# Mutating a minibinder against a Bacillales WYL domain-containing protein

The target was a WYL domain-containing protein from Bacillales, possibly a single domain of it. Its site combined strand residues with a short helical segment and neighbouring loops.

Target sequence: MIRQLEHYRRRGCRVEVIYLDRHGRFSQREVVILSIRGGRVRVYCYAKDGIRELIAENILAIMPAKGIAS

Starting 92-residue minibinder: KKYIVYLTVDKRRDKKKRRSSLTIKAKIISEDGTIEREVSSAKILSSSSFSAKEQRRAVRRMLRRIEREIKRLSDDDDDEIRFFVFRYRSRQ

Backbone model:
């Protein structure tokens, strides 16, 4: 997972992640990875229009964002 | 060959019977529509709620199953998941 996170961080592209939050809820989030440090990942989150910090261990999948739906 | 993965995570709590379940289902469809495969579902039961560790482990196990199925289904060397269609349901 860390190699994938670093790969997408370097590219600066929009990605989608499947994430388990602190409340035990799963979600799919569209983000741009800004930095990775010590198991923490700073992202820009499009749905929240802001920066969030994710726990790397709780990022369960990562892939390029889908194209914009018409 | 690229694939679309439909992934559903469904959590239920039956308070009367003090029973919780976590069900994970997946379907793999090739982007060109020529291949379709349902992955065997996973269901985990508990008398209490699920820890974060249990939930991560269950979803990661399903993701590994999906990767293995894509390898098995592919005729070429360039397999990848194009994207997930993800659904999360939580019921009580």
């Amino acid at each position: 997972m860390i190699r994938q996170l670093e790969h997408y961080r370097r590219r600066g592209c929009r990605v989608e992640v499947i994430y388990l939050d602190r409340h035990g809820r799963f979600s799919q989030r569209e983000v741009v990875i800004l930095s990775i440090r010590g198991g923490r990942v700073r992202v820009y989150c499009y749905a929240k229009d802001g920066i969030r910090e994710l726990i790397a261990e709780n990022i369960l999948a990562i892939m390029p964002a889908k194209g914009i739906a018409s | 060959k690229k694939y679309i993965v439909y992934l559903t995570v469904d959590k239920r709590r039956d308070k009367k019977k003090r029973r919780s379940s976590l069900t994970i289902k997946a379907k793999i469809i090739s982007e060109d529509g020529t291949i379709e495969r349902e992955v065997s579902s996973a269901k985990i039961l508990s008398s209490s709620s699920f820890s974060a560790k249990e939930q991560r482990r269950a979803v990661r196990r399903m993701l590994r199953r999906i990767e293995r199925e894509i390898k098995r289904l592919s005729d070429d060397d360039d397999d990848e998941i194009r994207f997930f269609v993800f659904r999360y349901r939580s019921r009580q």

The starting binder met the target's strands around I18, F26 and Q28 with its own strands, while its helix lay against target L20, E57, N58 and L60. All structures and outcomes here came from computation, and no affinity was measured. Each variant was built on the running best and compared with it, and mutations always refer to the binder.

## The binder's strands and helix

Variant 1 combined V9A and L63M, at residues that had rested on target F26 and L60, respectively. The pair was predicted to be damaging. A9 still reached F26, but M63 lay against target A61, and binder R60 lost its packing with target L60. Thinner coverage of these hydrophobic residues may explain the result.

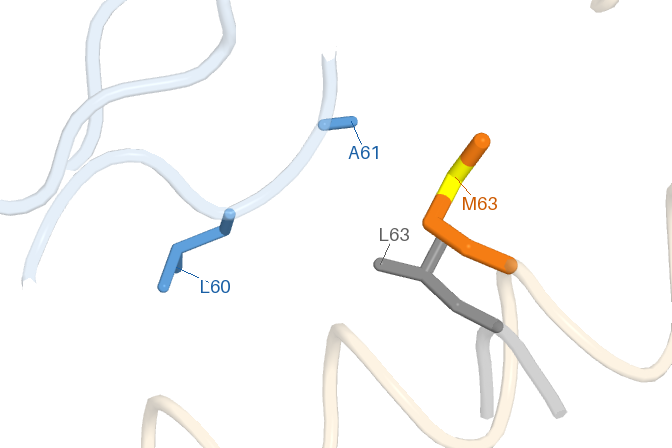
L63M beside target L60 and A61, with the old side chain in gray, the new one in orange and target residues in blue. In every panel, a dashed line is a polar contact in that particular model; the description keeps to bonds found in a majority of the models.

Variant 2 carried L7M, F83M, F86W and Y88G. L7 had grazed target I18, F83 had met K66, F86 had covered I18 and F26 through Q28, and Y88 had lain against R25 and F26. The predicted damage was severe. The binder shifted, and of the new residues only M83 engaged the target, at Q28 and M63. Losing the aromatic contacts around F26 probably contributed.

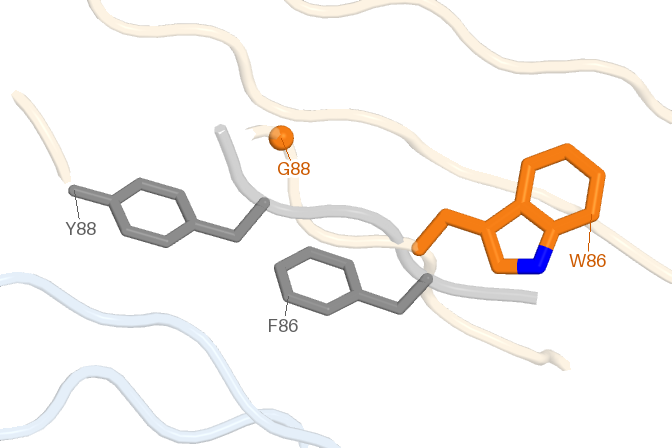
F86W and Y88G, with the old binder laid onto the new pose and no target residue near enough to draw.

Variant 3 introduced Q55T, at a helix residue touching target L20 and F26, with F83W, F86L and Y88I at the same three aromatic positions. This set was predicted to be highly damaging. No reliable binding arrangement emerged, so contacts could not explain it, although aliphatic side chains may replace flat rings poorly here.

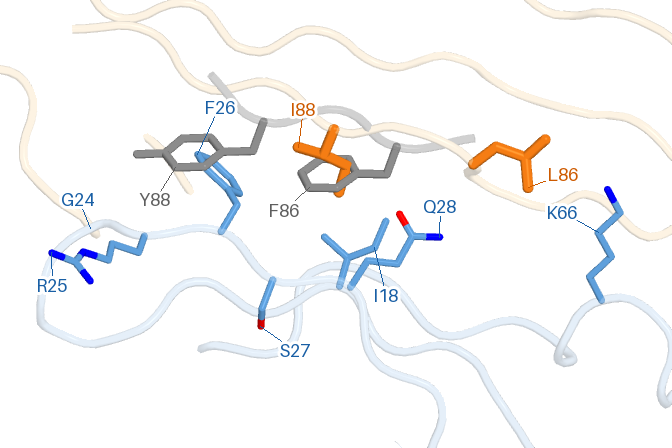
F86L and Y88I near target I18, R25, F26 and Q28.

In variant 4, L7A, Q55R, V59M and F86Y altered the light contact with target I18 and three residues bordering target F26, with V59 also touching L60. The prediction was strongly damaging, and the binder's placement was uncertain. Longer side chains may have crowded F26, but no single cause could be identified.

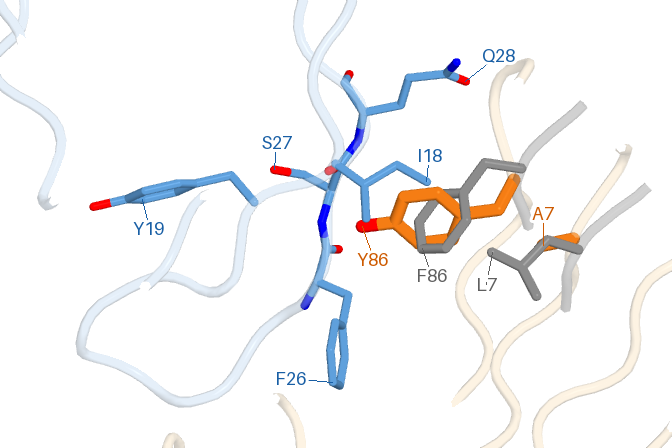
F86Y and L7A near target I18, F26 and Q28, with the variant laid onto the earlier pose.

Variant 5 paired V9I, at the strand 1 contact with target F26, and D75G, in a loop with no lasting target contact. It was predicted to be advantageous and became the running best. I9 stayed on F26 and G75 remained uninvolved, while binder L63 lost contact with target L60. Isoleucine's extra carbon may have fitted the ring better, though an indirect effect of the glycine remained possible.

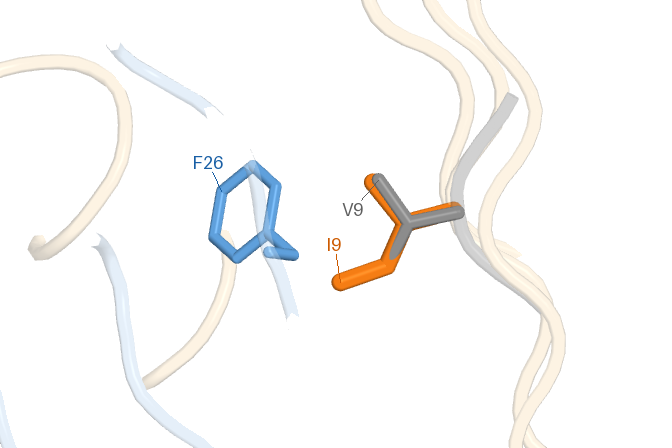
V9I beside target F26.

## Strand 5 and the helix's polar contacts

Variant 6 made R82F and F83E, where R82 had skimmed target P64, A65 and K66, and F83 had leaned on K66. These mutations were predicted to be damaging. F82 only brushed target M63, and E83 only brushed M63 and K66. The glutamate formed no salt bridge with the lysine, so packing was apparently lost without compensation.

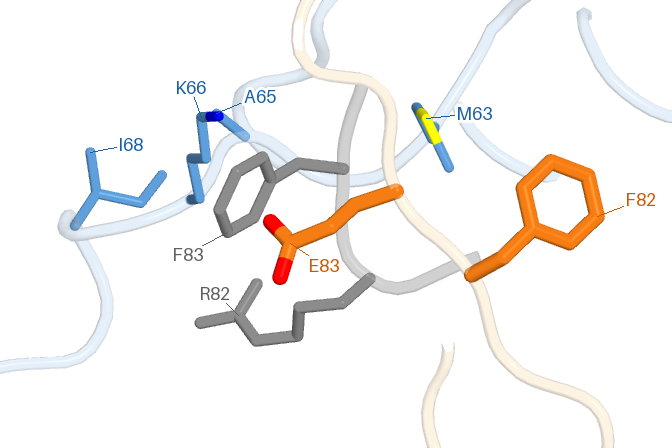
F83E and R82F near target M63, A65 and K66.

Variant 7 combined L7E, at the edge of target I18, with Y88E, at the ring against target R25 and F26. Severe damage was predicted, and the complex could not be modelled reliably. Carboxylates are costly to bury, which may have disfavoured them near these hydrophobic residues or within the binder's fold.

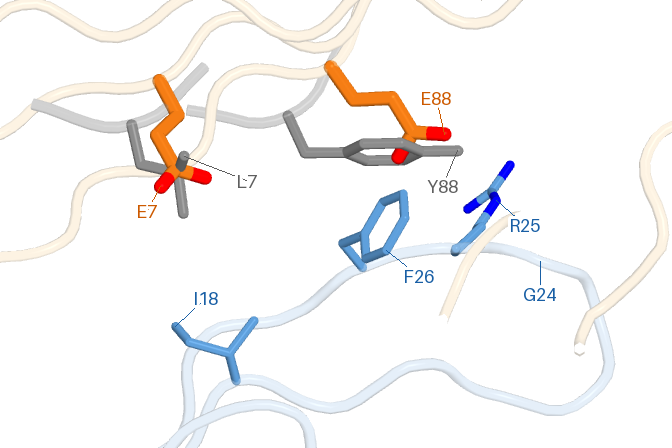
Y88E and L7E near target I18, R25 and F26.

Variant 8 carried R60E, F84V, F86M and Y88Q. R60 had hydrogen-bonded to the backbone of target E57, F84 had covered target I18 and M63, and the other two rings had flanked F26. The combination was predicted to be very damaging and gave no dependable arrangement. Repulsion between E60 and target E57, or the removal of several rings at once, could have been responsible.

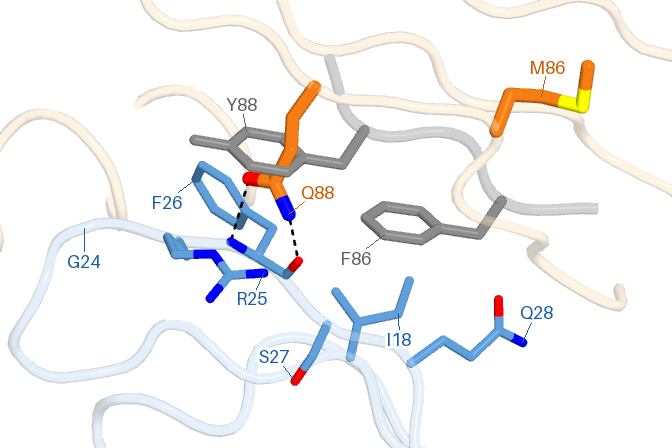
Y88Q and F86M near target I18, R25, F26 and Q28.

Variant 9 brought together L7E, R60V, F83V and F84Q, replacing residues that had touched target I18, E57, K66 and M63. It was predicted to be strongly damaging. The binder's position was again unresolved, leaving only the inference that lost hydrophobic surface and a lost hydrogen-bond donor played a part.

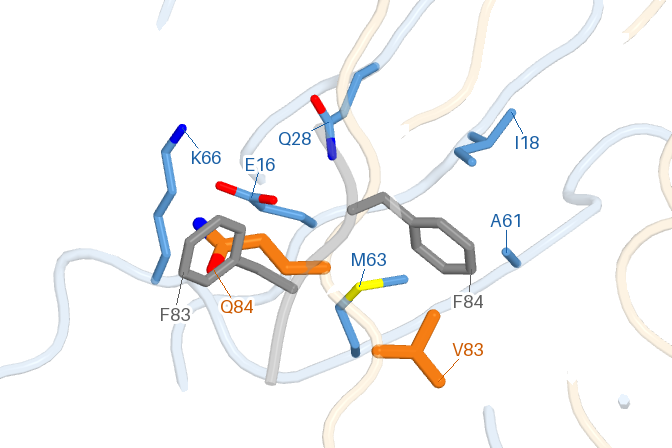
F84Q and F83V near target I18, Q28, M63 and K66, with the variant laid onto the earlier pose.

Variant 10 comprised R56M and R82Q. R56 had formed a salt bridge with target E57 and a hydrogen bond with N58, besides touching L60, whereas R82 had only skirted target P64 through K66. The predicted effect was heavily damaging. M56 lay against target L20, N58 and L60 without either polar interaction, and Q82 grazed target M63. The missing salt bridge and hydrogen bond were the likeliest cause, although R56M was not tested alone.

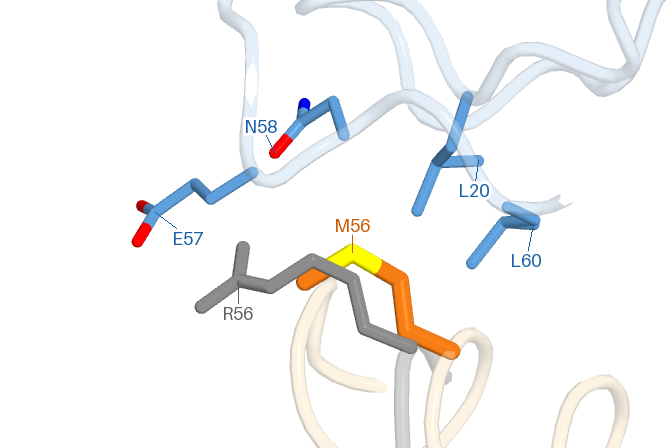
R56M among target L20, E57, N58 and L60.

## The regions around target L20 and E16

Variant 11 introduced A52L, Q55L, F84V and V85L. A52 had just reached target L20, Q55 had touched L20 and F26, F84 had covered I18 and M63, and V85 had lacked a stable contact. The set was predicted to be advantageous, and all four mutations passed into the running best.

L52 now met target L20 and R22, and L55 met L20 and G24. V84 merely brushed target Q28, while L85 lay against F26 and S27 and formed a backbone hydrogen bond with Q28. Binder F86 left I18 and F26, suggesting that strand 5 had slid along the target. Binder R82 gained a salt bridge with target E16 and a hydrogen bond to the P64 backbone, and binder L63 returned to target L60. Both the leucine packing and the strand's new alignment may have helped.

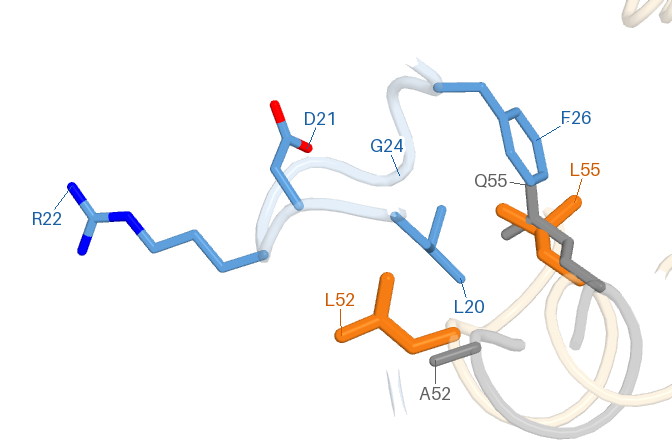
Q55L and A52L near target L20, R22, G24 and F26.

Variant 12 combined E36K, I70V and D78E, all without persistent target contacts, with R82Y, at the residue bonded to target E16 and P64. It was predicted to be tolerated, and the running best was kept. Y82 hydrogen-bonded to E16 and retained packing with target M63 and K66, while binder F83 gained target I18 and A61. Tyrosine apparently could stand in for arginine in this setting.

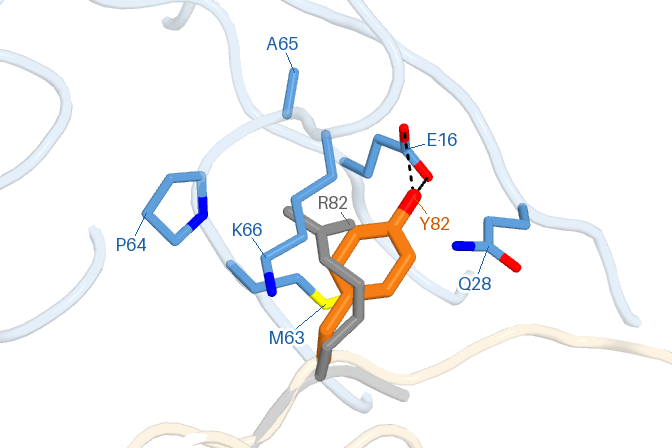
R82Y near target E16, M63, P64 and K66.

In variant 13, R82Y was joined by I9V, L55V and L85M, at residues contacting target F26, L20 and G24, and F26 through Q28, respectively. This time the mutations were predicted to be severely damaging. The binder moved, Y82 and M85 made only glancing contacts, and binder K11 lost its hydrogen bond to target G24. V9 still touched F26, and V55 touched L20 and F26. Since R82Y had appeared in a tolerated variant, the accompanying mutations were the more likely cause.

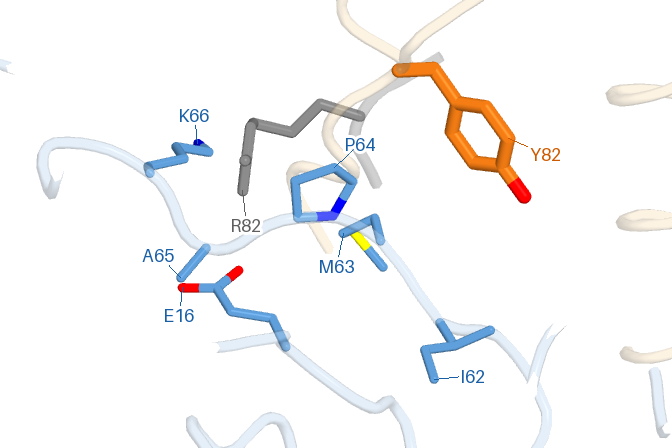
R82Y near target E16, I62, M63 and K66.

Variant 14 carried L55S, at the contact with target L20 and G24, and F83H, at a residue that had rested on target M63 and made a backbone hydrogen bond with Q28. The prediction was damaging. S55 touched L20 and F26, and H83 hydrogen-bonded to target E16 and met K66. Binder R82 lost its bonds to E16 and P64, and L85 left F26, so the more polar residues may have weakened packing and unsettled the strand.

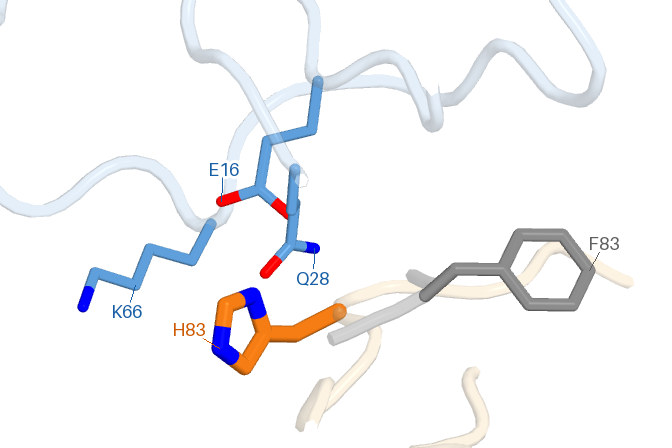
F83H near target E16, Q28 and K66, with the old binder laid onto the new pose.

## The surfaces around target F26 and E57

Variant 15 made R56K, V84L, L85R and Y88F. R56 had bonded to target E57 and N58, V84 had grazed Q28, L85 had covered F26 and S27, and Y88 had met R25 and F26 while hydrogen-bonding to the G24 backbone. Together they were predicted to be damaging. K56 preserved both polar interactions, but the binder shifted, R85 disengaged, L84 only brushed target M63, and binder R82 lost E16. F88 spread over target I18 and F26 through Q28 without the G24 bond. The cost therefore seemed to lie in the strands.

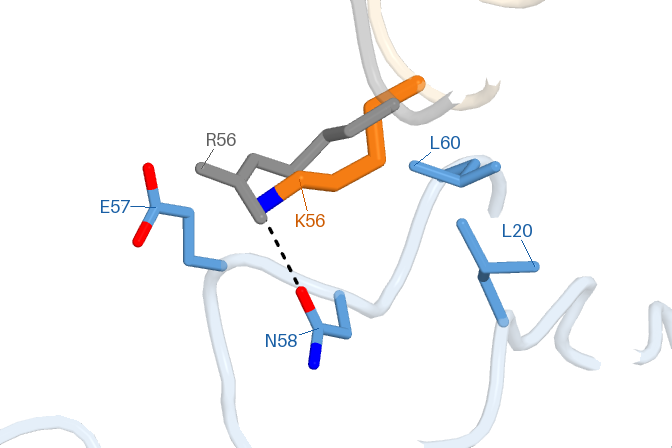
R56K beside target L20, E57, N58 and L60.

Variant 16 paired I9F, on target F26, with R60K, at the hydrogen bond to the backbone of target E57. Damage was predicted for this pair. F9 remained on F26, whereas K60 lay against target L60 without the hydrogen bond. That loss, or a poorer fit of the bulkier ring, could account for the outcome.

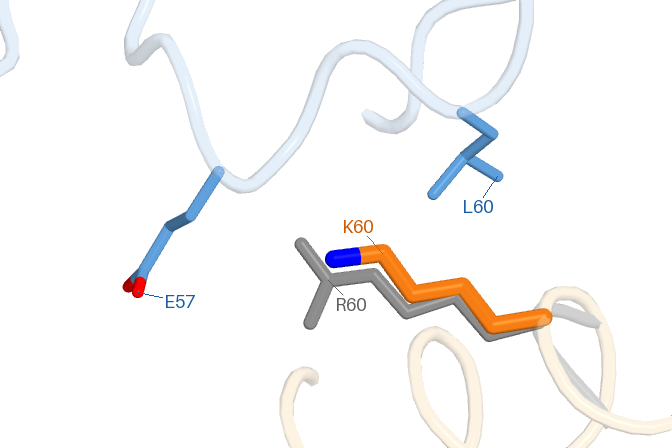
R60K near target E57 and L60.

Variant 17 exchanged isomers through I9L and L85I, both at contacts with target F26. It was predicted to be damaging. L9 kept its contact, but I85 had no stable partner, and binder R82 lost target E16, P64 and K66. Side-chain shape thus appeared to matter beyond hydrophobicity, probably at position 85.

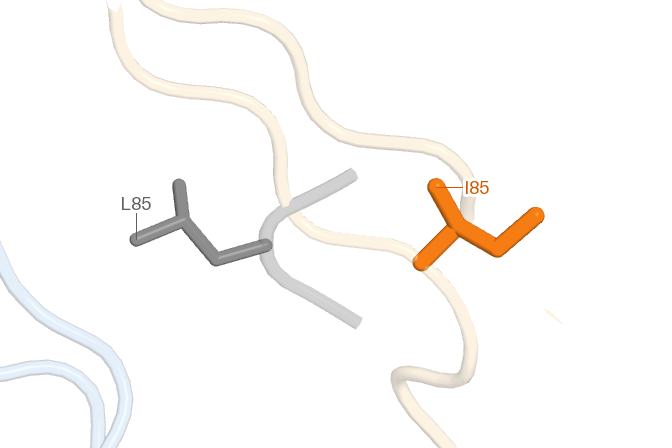
L85I, with the old binder laid onto the new pose and no target residue within drawing range.

Variant 18 combined R56K and Y88F, at the residues bonded to target E57, N58 and G24, with V84S and L85A, which had faced target F26 through Q28. These changes were predicted to be damaging. K56 again kept its polar bonds, but the binder shifted, S84 and A85 made no lasting contact, F88 held only F26, and binder R82 lost E16. Alanine was perhaps too small to hold the strand in place.

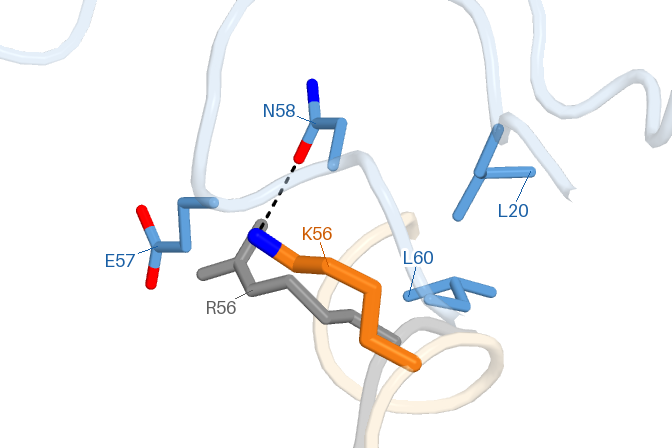
R56K with target L20, E57, N58 and L60.

Variant 19 introduced I9V and L85K, at two residues resting on target F26. The result was predicted to be damaging. V9 still met F26, but K85 only skimmed Q28. Binder V84 gained the backbone hydrogen bond to Q28 that F83 lost, and R82 lost E16 and P64, suggesting a return toward the original strand alignment.

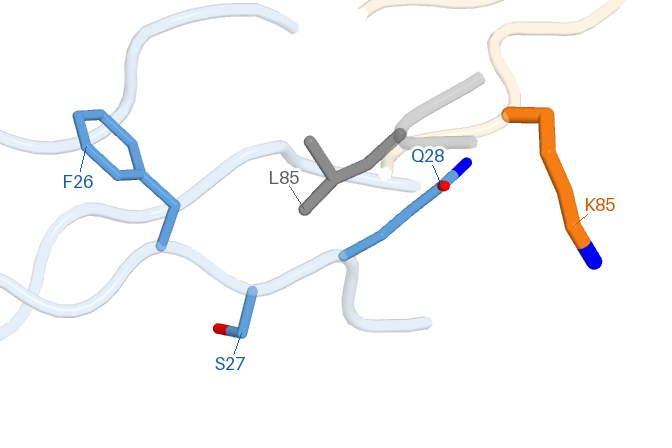
L85K near target F26, S27 and Q28.

## The complete interface

The best design overall was variant 11, carrying V9I, A52L, Q55L, D75G, F84V and V85L. It was predicted to improve on the start, and its interface was modelled with confidence.

Final sequence: KKYIVYLTIDKRRDKKKRRSSLTIKAKIISEDGTIEREVSSAKILSSSSFSLKELRRAVRRMLRRIEREIKRLSGDDDDEIRFVLFRYRSRQ

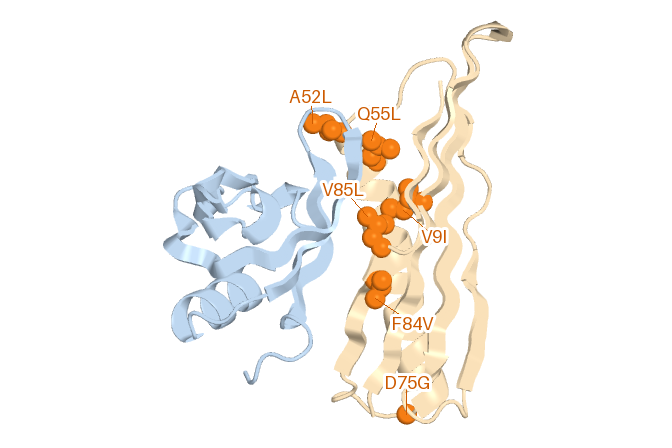
The final complex, with the target in pale blue, the binder in pale orange and side chains that differ from the start as orange spheres.

The predictions favoured hydrophobic coverage of target F26 by binder I9, V59, L85 and Y88, of target L20 by L52 and L55, of target L60 by V59 and L63, and of target M63 by F83. Leucine seemed particularly suited to position 85, since every replacement left F26 and coincided with the loss of position 82's bond to target E16.

Around this patch, the predictions favoured a positive side chain at binder position 56 for target E57 and N58, arginine at 60 for the E57 backbone, and arginine or possibly tyrosine at 82 for E16. Binder K11 and Y88 bonded to the target's G24 backbone, while the backbones of F83 and L85 paired with Q28. The predictions disfavoured removing the charge at 56, placing small or charged residues on the hydrophobic patch, and replacing F86 and Y88 together. Because every variant carried several mutations, these preferences remained inferences about individual positions.